# Fitting a nanobody to a helix-turn-helix regulator

How can one loop satisfy a surface that mixes oily side chains, positive charges and exposed backbone? That is the problem at this site on a helix-turn-helix transcriptional regulator from Alphaproteobacteria. The structures here are computed, and every effect on binding is a model's judgment of the interface, not a measurement.

Target sequence: MSLDTEGVTITAGQMKAARALLGMSGEGLAKLSGVSLVTIRRAESARGLAGMMRANADAIRRALNAAGIGFIPENGGGAGVRLRKPGEQH

Starting nanobody: QVQLVESGGGLVQAGDSLRLSCAASGRTSDIYLMAWFRQAPGKEREFVAAIRWSGGSTYYADSVRGRFTISKDNAKNTVNLRMNSLKSEDTAIYYCAATDIDFDGPPGIEVLYFYWGQGTQVTVSS

Predicted structure:
């Protein structure tokens, strides 16, 4: 069971989309975030973030954000991600 | 397990050229990107240029495009930065950096680079 709070939520879809935008493997995300590759693979599986500790979800979100990903909250449509322009604020 | 050593820094006059070199050793087969960053006194470290190890694609910060050229020497695991038309604002410590993360996004993101040299000083007098 994942422990999510407002403003810290990340979905499996957002993780997969972010990695695709960055051209980053699961191994690359593991190195950048400090979260194990097994944990990342489980989070991206059909189970999604079920059973993930909040600390791991936060680390993944921070790593992707640091690598240039902007997270788009649900706003009538589904949640999304984008690449930020160079020089924009995080 | 990658070590980087910069060389070639020095004091030059505005308008001069200078060539920096970065020698990589250790597990160099894992490198995806090599880059130069620089830090002027009192400022944040900023991206200068990067080169993809496979294919050799190059990237430049706007402030140096057209004046600086990054290249690599495939035989010696070295990356060079040729700096032409130097200006006083180019004065900084120049750092060589490398990453072993596969990454196709913007290469000027400092957090992606896990291996860093100790830096070489470039001073451009007016």
């Amino acid at each position: 069971m994942s422990l999510d709070t407002e403003g810290v939520t990340i979905t499996a879809g957002q993780m997969k989309a972010a990695r695709a935008l960055l051209g980053m493997s699961g191994e690359g995300l593991a190195k950048l975030s400090g979260v194990s590759l097994v944990t990342i693979r489980r989070a991206e599986s059909a189970r999604g973030l079920a059973g993930m500790m909040r600390a791991n979800a936060d680390a993944i979100r921070r790593a992707l954000n640091a690598a240039g990903i902007g997270f788009i909250p649900e706003n009538g449509g589904g949640a999304g991600v984008r690449l930020r322009k160079p020089g924009e604020q995080h | 397990q990658v070590q980087l050593v910069e060389s070639g820094g020095g004091l030059v006059q505005a308008g001069d050229s200078l060539r920096l070199s970065c020698a990589a050793s250790g597990r160099t087969s894992d490198i995806y990107l090599m880059a130069w960053f620089r830090q002027a006194p009192g400022k944040e470290r900023e991206f200068v240029a990067a080169i993809r190890w496979s294919g050799g694609s190059t990237y430049y910060a706007d402030s140096v495009r057209g004046r600086f050229t990054i290249s690599k020497d495939n035989a010696k695991n070295t990356v060079n930065l040729r700096m032409n038309s130097l200006k006083s604002e180019d004065t900084a410590i120049y750092y060589c950096a490398a990453t072993d993360i596969d990454f196709d996004g913007p290469p000027g993101i400092e957090v992606l680079y896990f291996y860093w040299g100790q830096g070489t000083q470039v001073t451009v007098s007016s």

Numbering runs sequentially along each chain, not by an antibody scheme. Each design is made from the best so far, called the parent, and compared with it. All replacements are in the binder, in its CDR3 loop unless noted.

## D104S and L112I

D104 makes a backbone hydrogen bond with target L22, and L112 rests against target L32. What follows when they become serine and isoleucine?

Prediction: The design ranks far lower, and the parent stays. No reliable pose emerges, so contacts cannot show which replacement is responsible.

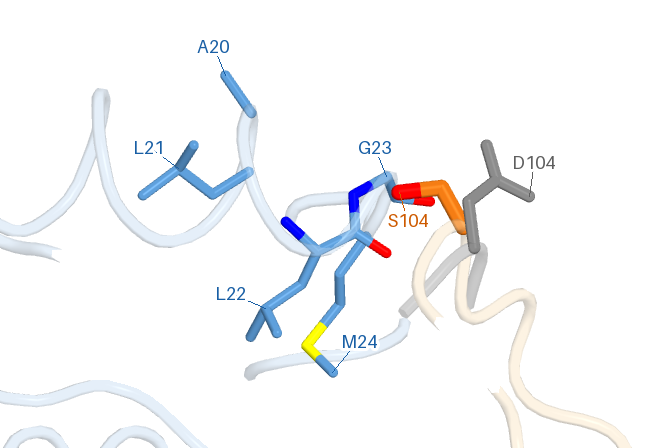
D104S is laid onto the parent's pose near target L22, G23 and M24, with the old side chain gray, the new one orange and target residues blue. These views use one predicted model apiece and draw its polar contacts as dashes; a bond that most other predictions lack is treated as absent in the text.

## D104R

D104 holds target L22 through its backbone. Does reversing its charge matter?

Prediction: The rank is about the same, so the parent is kept. Arginine preserves the bond and adds contact with target G23. A bond between backbones can plausibly survive a very different side chain.

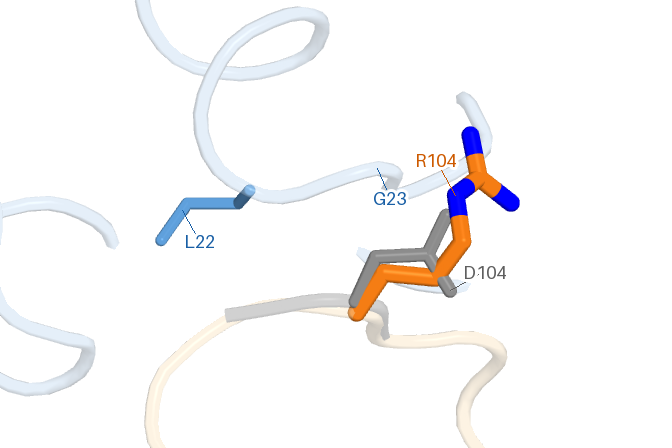
D104R is shown beside target L22 and G23.

## G105D and L112F

G105 only grazes target L22, while L112 contacts target L32. How do an added charge and an aromatic ring fare?

Prediction: This is a much poorer predicted binder and is dropped. The model cannot place it confidently, leaving the cause open.

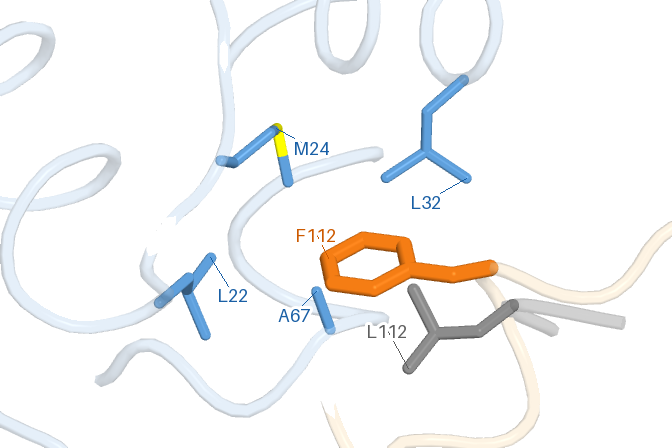
L112F is shown with target L22, M24, L32 and A67.

## D104N and V111I

D104 bonds to the backbone of target L22, and V111 hardly reaches target L32 and A66. What comes of removing the charge and lengthening the valine?

Prediction: The design ranks about level with the parent, which stays. N104 retains the bond and I111 settles against target A66, apparently adding little.

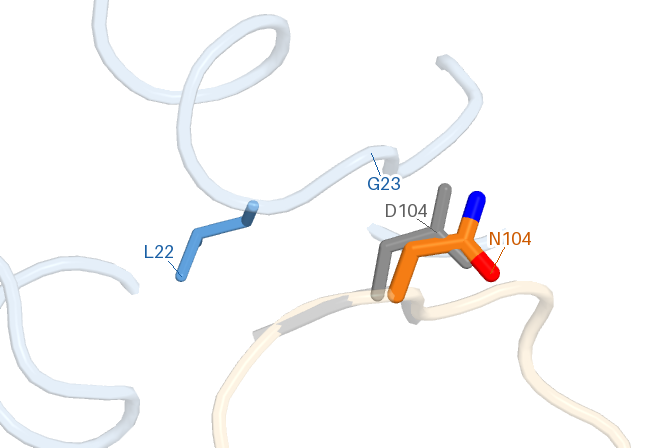
D104N is shown beside target L22 and G23.

## G105Y

G105 lies at the edge of contact with target L22. What does a large ring do here?

Prediction: The rank is essentially unchanged, and glycine stays. Y105 forms a backbone hydrogen bond with target L22 and leans on target L83. Binder L112 gains target A67, but binder F103 loses target L22, so gains and losses may cancel.

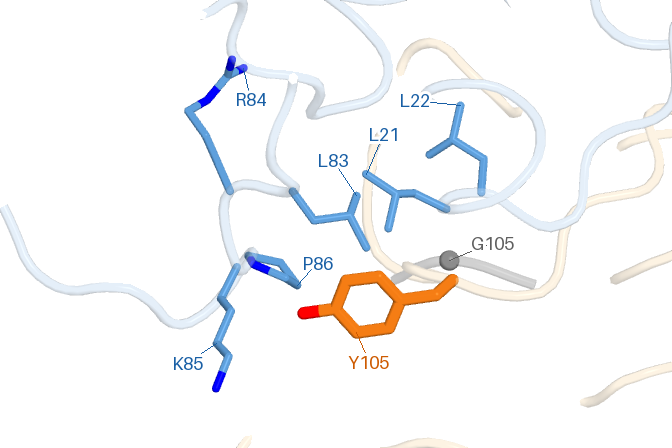
G105Y is shown with target L21, L22 and L83 through P86.

## I109W and V111L

I109 sits on target A66 and A67, while V111 skims target L32 and A66. What happens when both grow?

Prediction: The design ranks about the same and is not adopted. W109 keeps both alanines and reaches target G68, R84 and Q89, while L111 meets target A66. Binder L112 trades target L32 for A67. Broader contact alone seems insufficient.

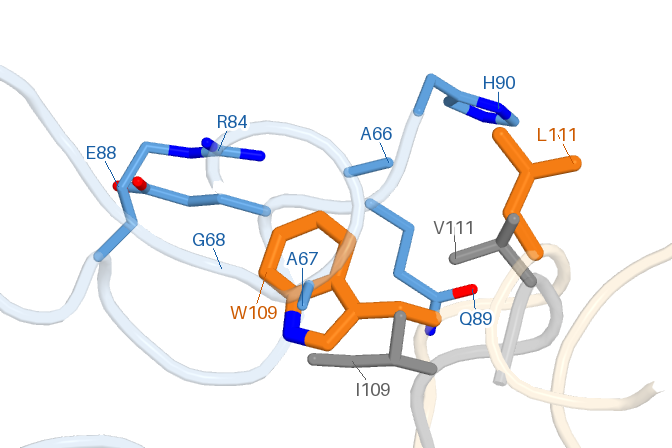
I109W and V111L are shown with target A66, A67, G68, R84 and Q89.

## D102E and F103T

D102 touches target M24 and hydrogen-bonds to the side chain and backbone of target S25. F103 lies against target L22, M24 and A67. How do a longer acid and a small polar residue compare?

Prediction: The design ranks lower and is set aside. E102 loses the bonds, T103 exchanges the ring's packing for a hydrogen bond to the backbone of target L22, and binder L112 leaves target L32. The new bond probably cannot repay these losses, though neither replacement is tested alone.

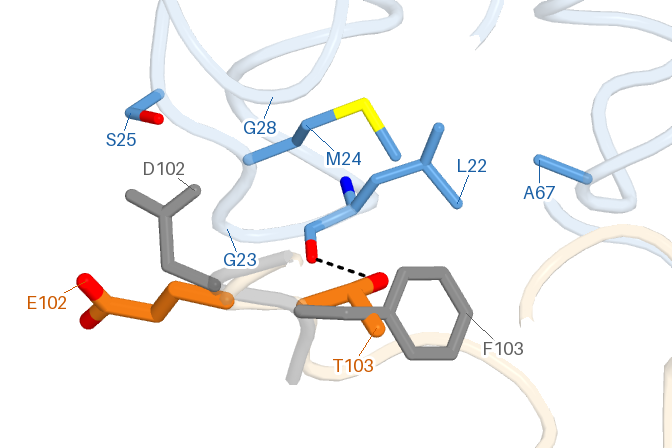
D102E and F103T are shown with target L22 through S25, G28 and A67.

## D102N and I109W

D102 contacts target M24 and bonds to target S25, while I109 covers target A66 and A67. What does pairing a neutral amide with tryptophan do?

Prediction: This is a better predicted binder and becomes the parent. W109 spreads over target A67, G68, R84, K85 and P86, and binder P106 also meets target P86. N102 gives up the bonds to S25, and binder I101 and L112 lose target L32. The broad ring may suit the target's loop, but tryptophan brings no gain alongside V111L, so the credit belongs to the pair.

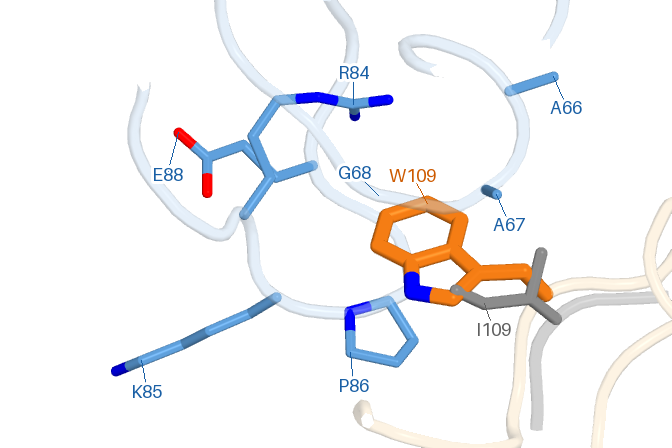
I109W is shown with target A66 through G68 and R84 through P86.

## G105T and L112V

G105 has no side chain and lies near target L22, and L112 now just brushes target A67. How do two residues that branch close to the backbone fare?

Prediction: The rank falls far below the parent's, and both replacements are discarded. Such branching could restrict the loop's shape, but there is no dependable pose to check.

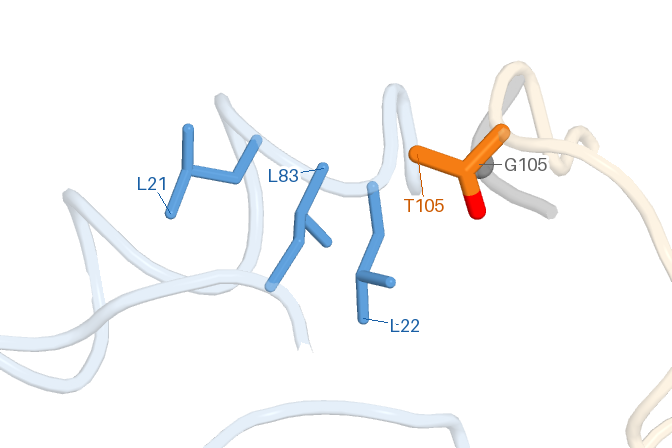
G105T is shown with target L21, L22 and L83.

## D104S

In this parent, D104 bonds to the backbone of target L22 and touches target G23. What does serine do by itself?

Prediction: The design ranks higher, and D104S is carried forward. S104 makes backbone hydrogen bonds with both target L22 and G23. Binder N102 gains one with target S25, and binder I101 regains target L32. Binder F103, P106 and Y115 lose their links to target L22, P86 and K31, respectively.

A small, neutral side chain may let the two backbones align more closely. The result also casts suspicion on L112I in the first design, although the parent differs.

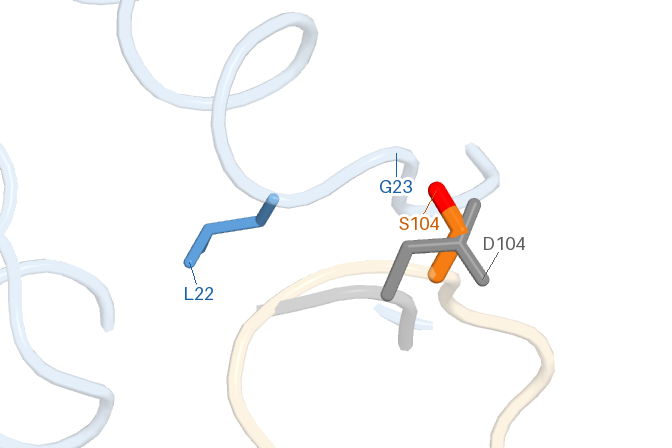
D104S is shown beside target L22 and G23.

## G108I and L112R

G108 scarcely contacts target P86, and L112 only grazes target M24 and A67. What comes of adding bulk and a positive charge?

Prediction: A far poorer predicted binder results, and the parent stands. No trustworthy pose is found. Lost loop flexibility or a charge beside nonpolar residues could be responsible.

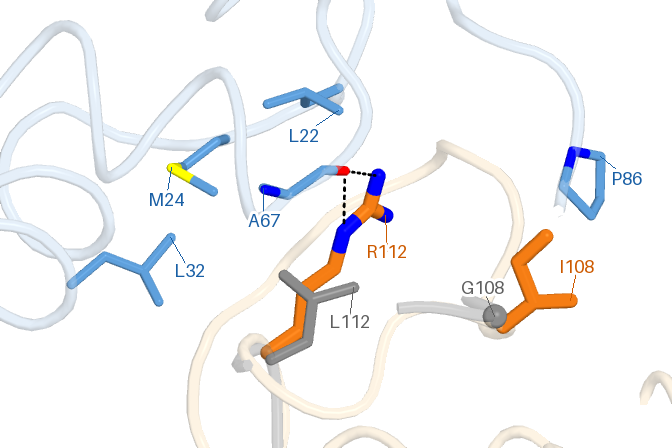
L112R and G108I are shown with target L22, M24, L32, A67 and P86.

## N102A and F114Y

N102 pairs with the backbone of target S25, and F114 rests on target K31 and L32. What if the first loses its amide and the second gains a hydroxyl?

Prediction: The design ranks far lower and is not kept. A102 loses the bond to S25. Y114 still touches target K31 and bonds to its backbone, but leaves L32. Alanine can make the same backbone bonds as asparagine, so the loss suggests a shifted loop, which either replacement might cause.

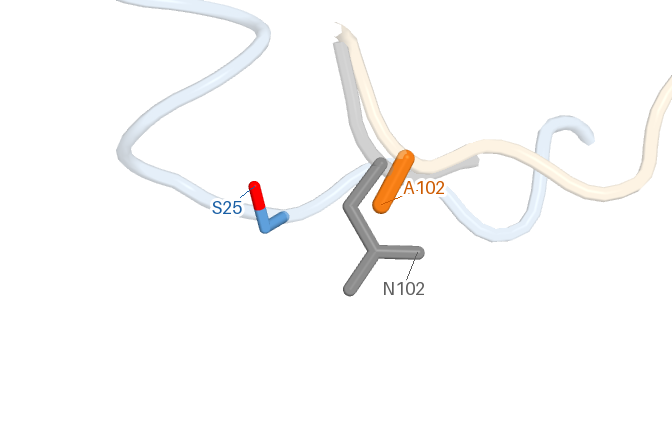
N102A is shown beside target S25.

## I101T

I101 nestles against target M24, G28 and L32. How does a smaller, more polar side chain compare?

Prediction: Threonine makes a poorer predicted binder, so isoleucine stays. T101 keeps only G28, and binder N102 loses its bond to target S25. Isoleucine likely both covers this nonpolar patch and steadies the neighboring backbone.

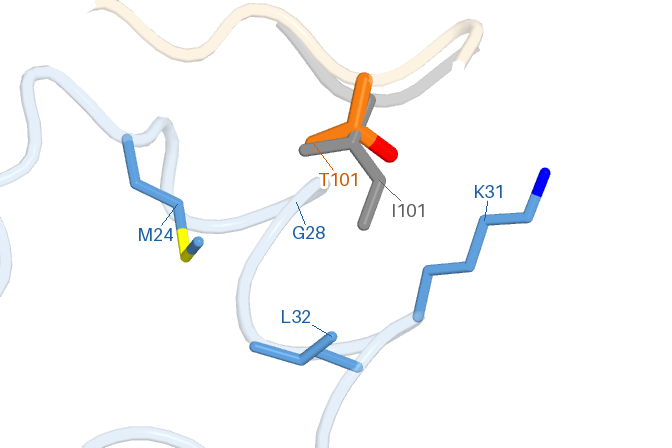
I101T is shown with target M24, G28, K31 and L32.

## G105V and W109V

G105 now bonds to the backbone of target L22, while W109 spans target A67, G68 and R84 through P86. What does valine at both positions do?

Prediction: The design ranks below the parent, which stays. V105 touches target L22 and L83 but lacks the bond, and V109 reaches only A67. Binder I101 loses target M24 and L32, and binder N102 loses its bond to target S25. Added contacts elsewhere with target K31 and L32 apparently do not compensate.

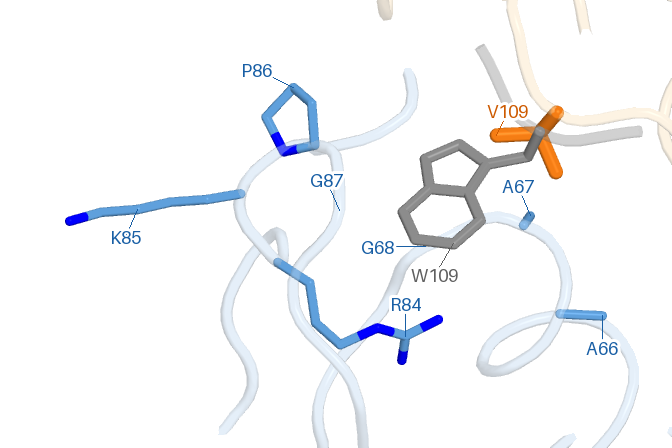
W109V is shown with target A66 through G68 and R84 through G87.

## F103G, G105V and W109L

F103 touches target M24, G105 bonds to target L22, and W109 covers target A67, G68 and R84 through P86. What happens when both rings go and valine enters between them?

Prediction: This ranks far lower and is dropped. Its placement on the target is uncertain. Losing two large nonpolar surfaces is a plausible cause, but the three effects cannot be separated.

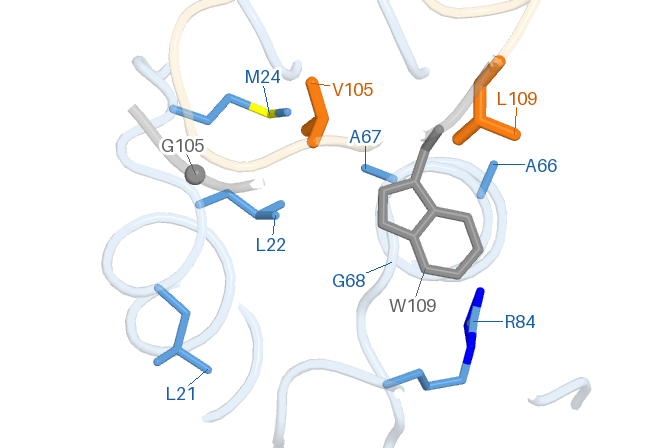
W109L and G105V are shown with target L22, M24, A67, G68 and R84.

## N102S, S104R and W109I

N102 bonds to the backbone of target S25, and S104 to that of target L22 and G23. W109 lies across target A67, G68 and R84 through P86. How does replacing all three turn out?

Prediction: The design is a much poorer predicted binder, leaving the parent in place. S102 bonds to target G23 instead, R104 bonds to target A20 and L22, and I109 keeps only A67. Among other shifts, binder G105 loses its bond to target L22, and binder F103 moves from target M24 to L22. Altered backbone pairing and reduced coverage may both contribute.

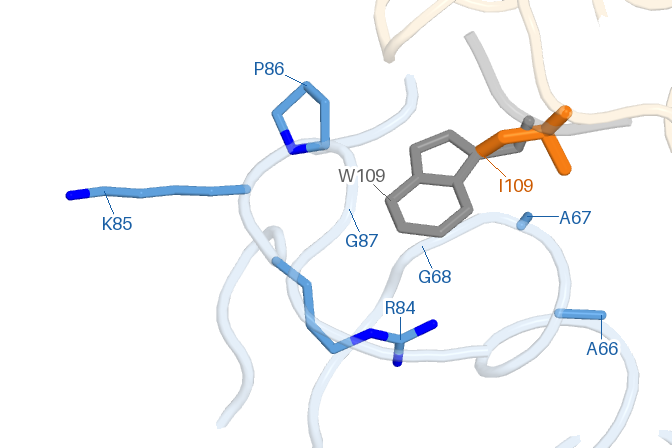
W109I is shown with target A66 through G68 and R84 through G87.

## L33A, R52F and T99S

Binder L33 in CDR1, R52 in CDR2 and T99 in CDR3 make no consistent contact with the target. Does replacing them matter?

Prediction: The design ranks higher and becomes the parent. The new residues make no consistent contact either, while binder I101 gains target K31 and loses M24 and L32. These contacts do not explain the gain, though an indirect effect on the shape of CDR3 is possible.

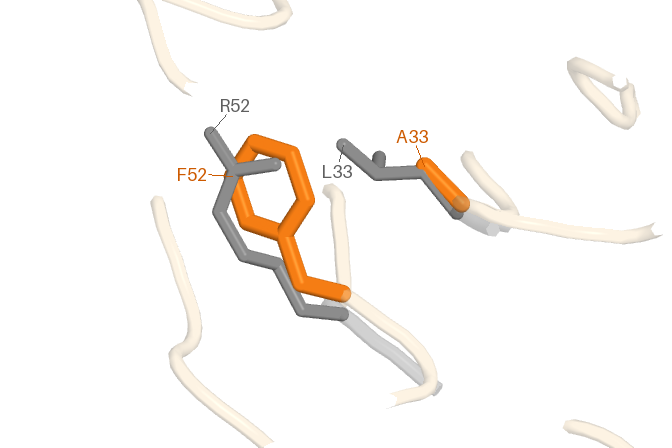
L33A and R52F are shown, with no target residue close enough to draw.

## What this target asks of a binder

The best design overall carries L33A, R52F, T99S, D102N, D104S and I109W, and is a far better predicted binder than the start, with a confidently modelled interface.

Final sequence: QVQLVESGGGLVQAGDSLRLSCAASGRTSDIYAMAWFRQAPGKEREFVAAIFWSGGSTYYADSVRGRFTISKDNAKNTVNLRMNSLKSEDTAIYYCAASDINFSGPPGWEVLYFYWGQGTQVTVSS

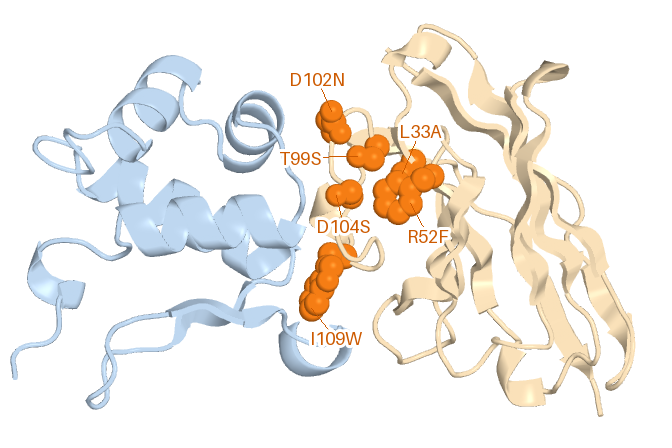
The final complex shows the target in pale blue and the binder in pale orange, with side chains that differ from the start as orange spheres.

The predictions favor a CDR3 that pairs its backbone with target L22, G23 and S25, using binder N102, S104 and G105. Serine at 104 helps as a single replacement once N102 and W109 are present. Position 105 accepts tyrosine in the starting design, without benefit.

Around those bonds, the predictions favor nonpolar cover. Isoleucine outranks threonine at 101, beside target G28 and K31. Binder F103 covers target M24, V111 and F114 meet target L32, and D100 forms a salt bridge with target K31. Tryptophan at 109, favored together with N102, stretches from target A67 to P86.

The predictions argue against shrinking F103 or W109 and against replacing L112, since every design that does so ranks lower, although each also carries other replacements. They give no reward for extra contact as such, and they suggest that residues away from the interface deserve attention too.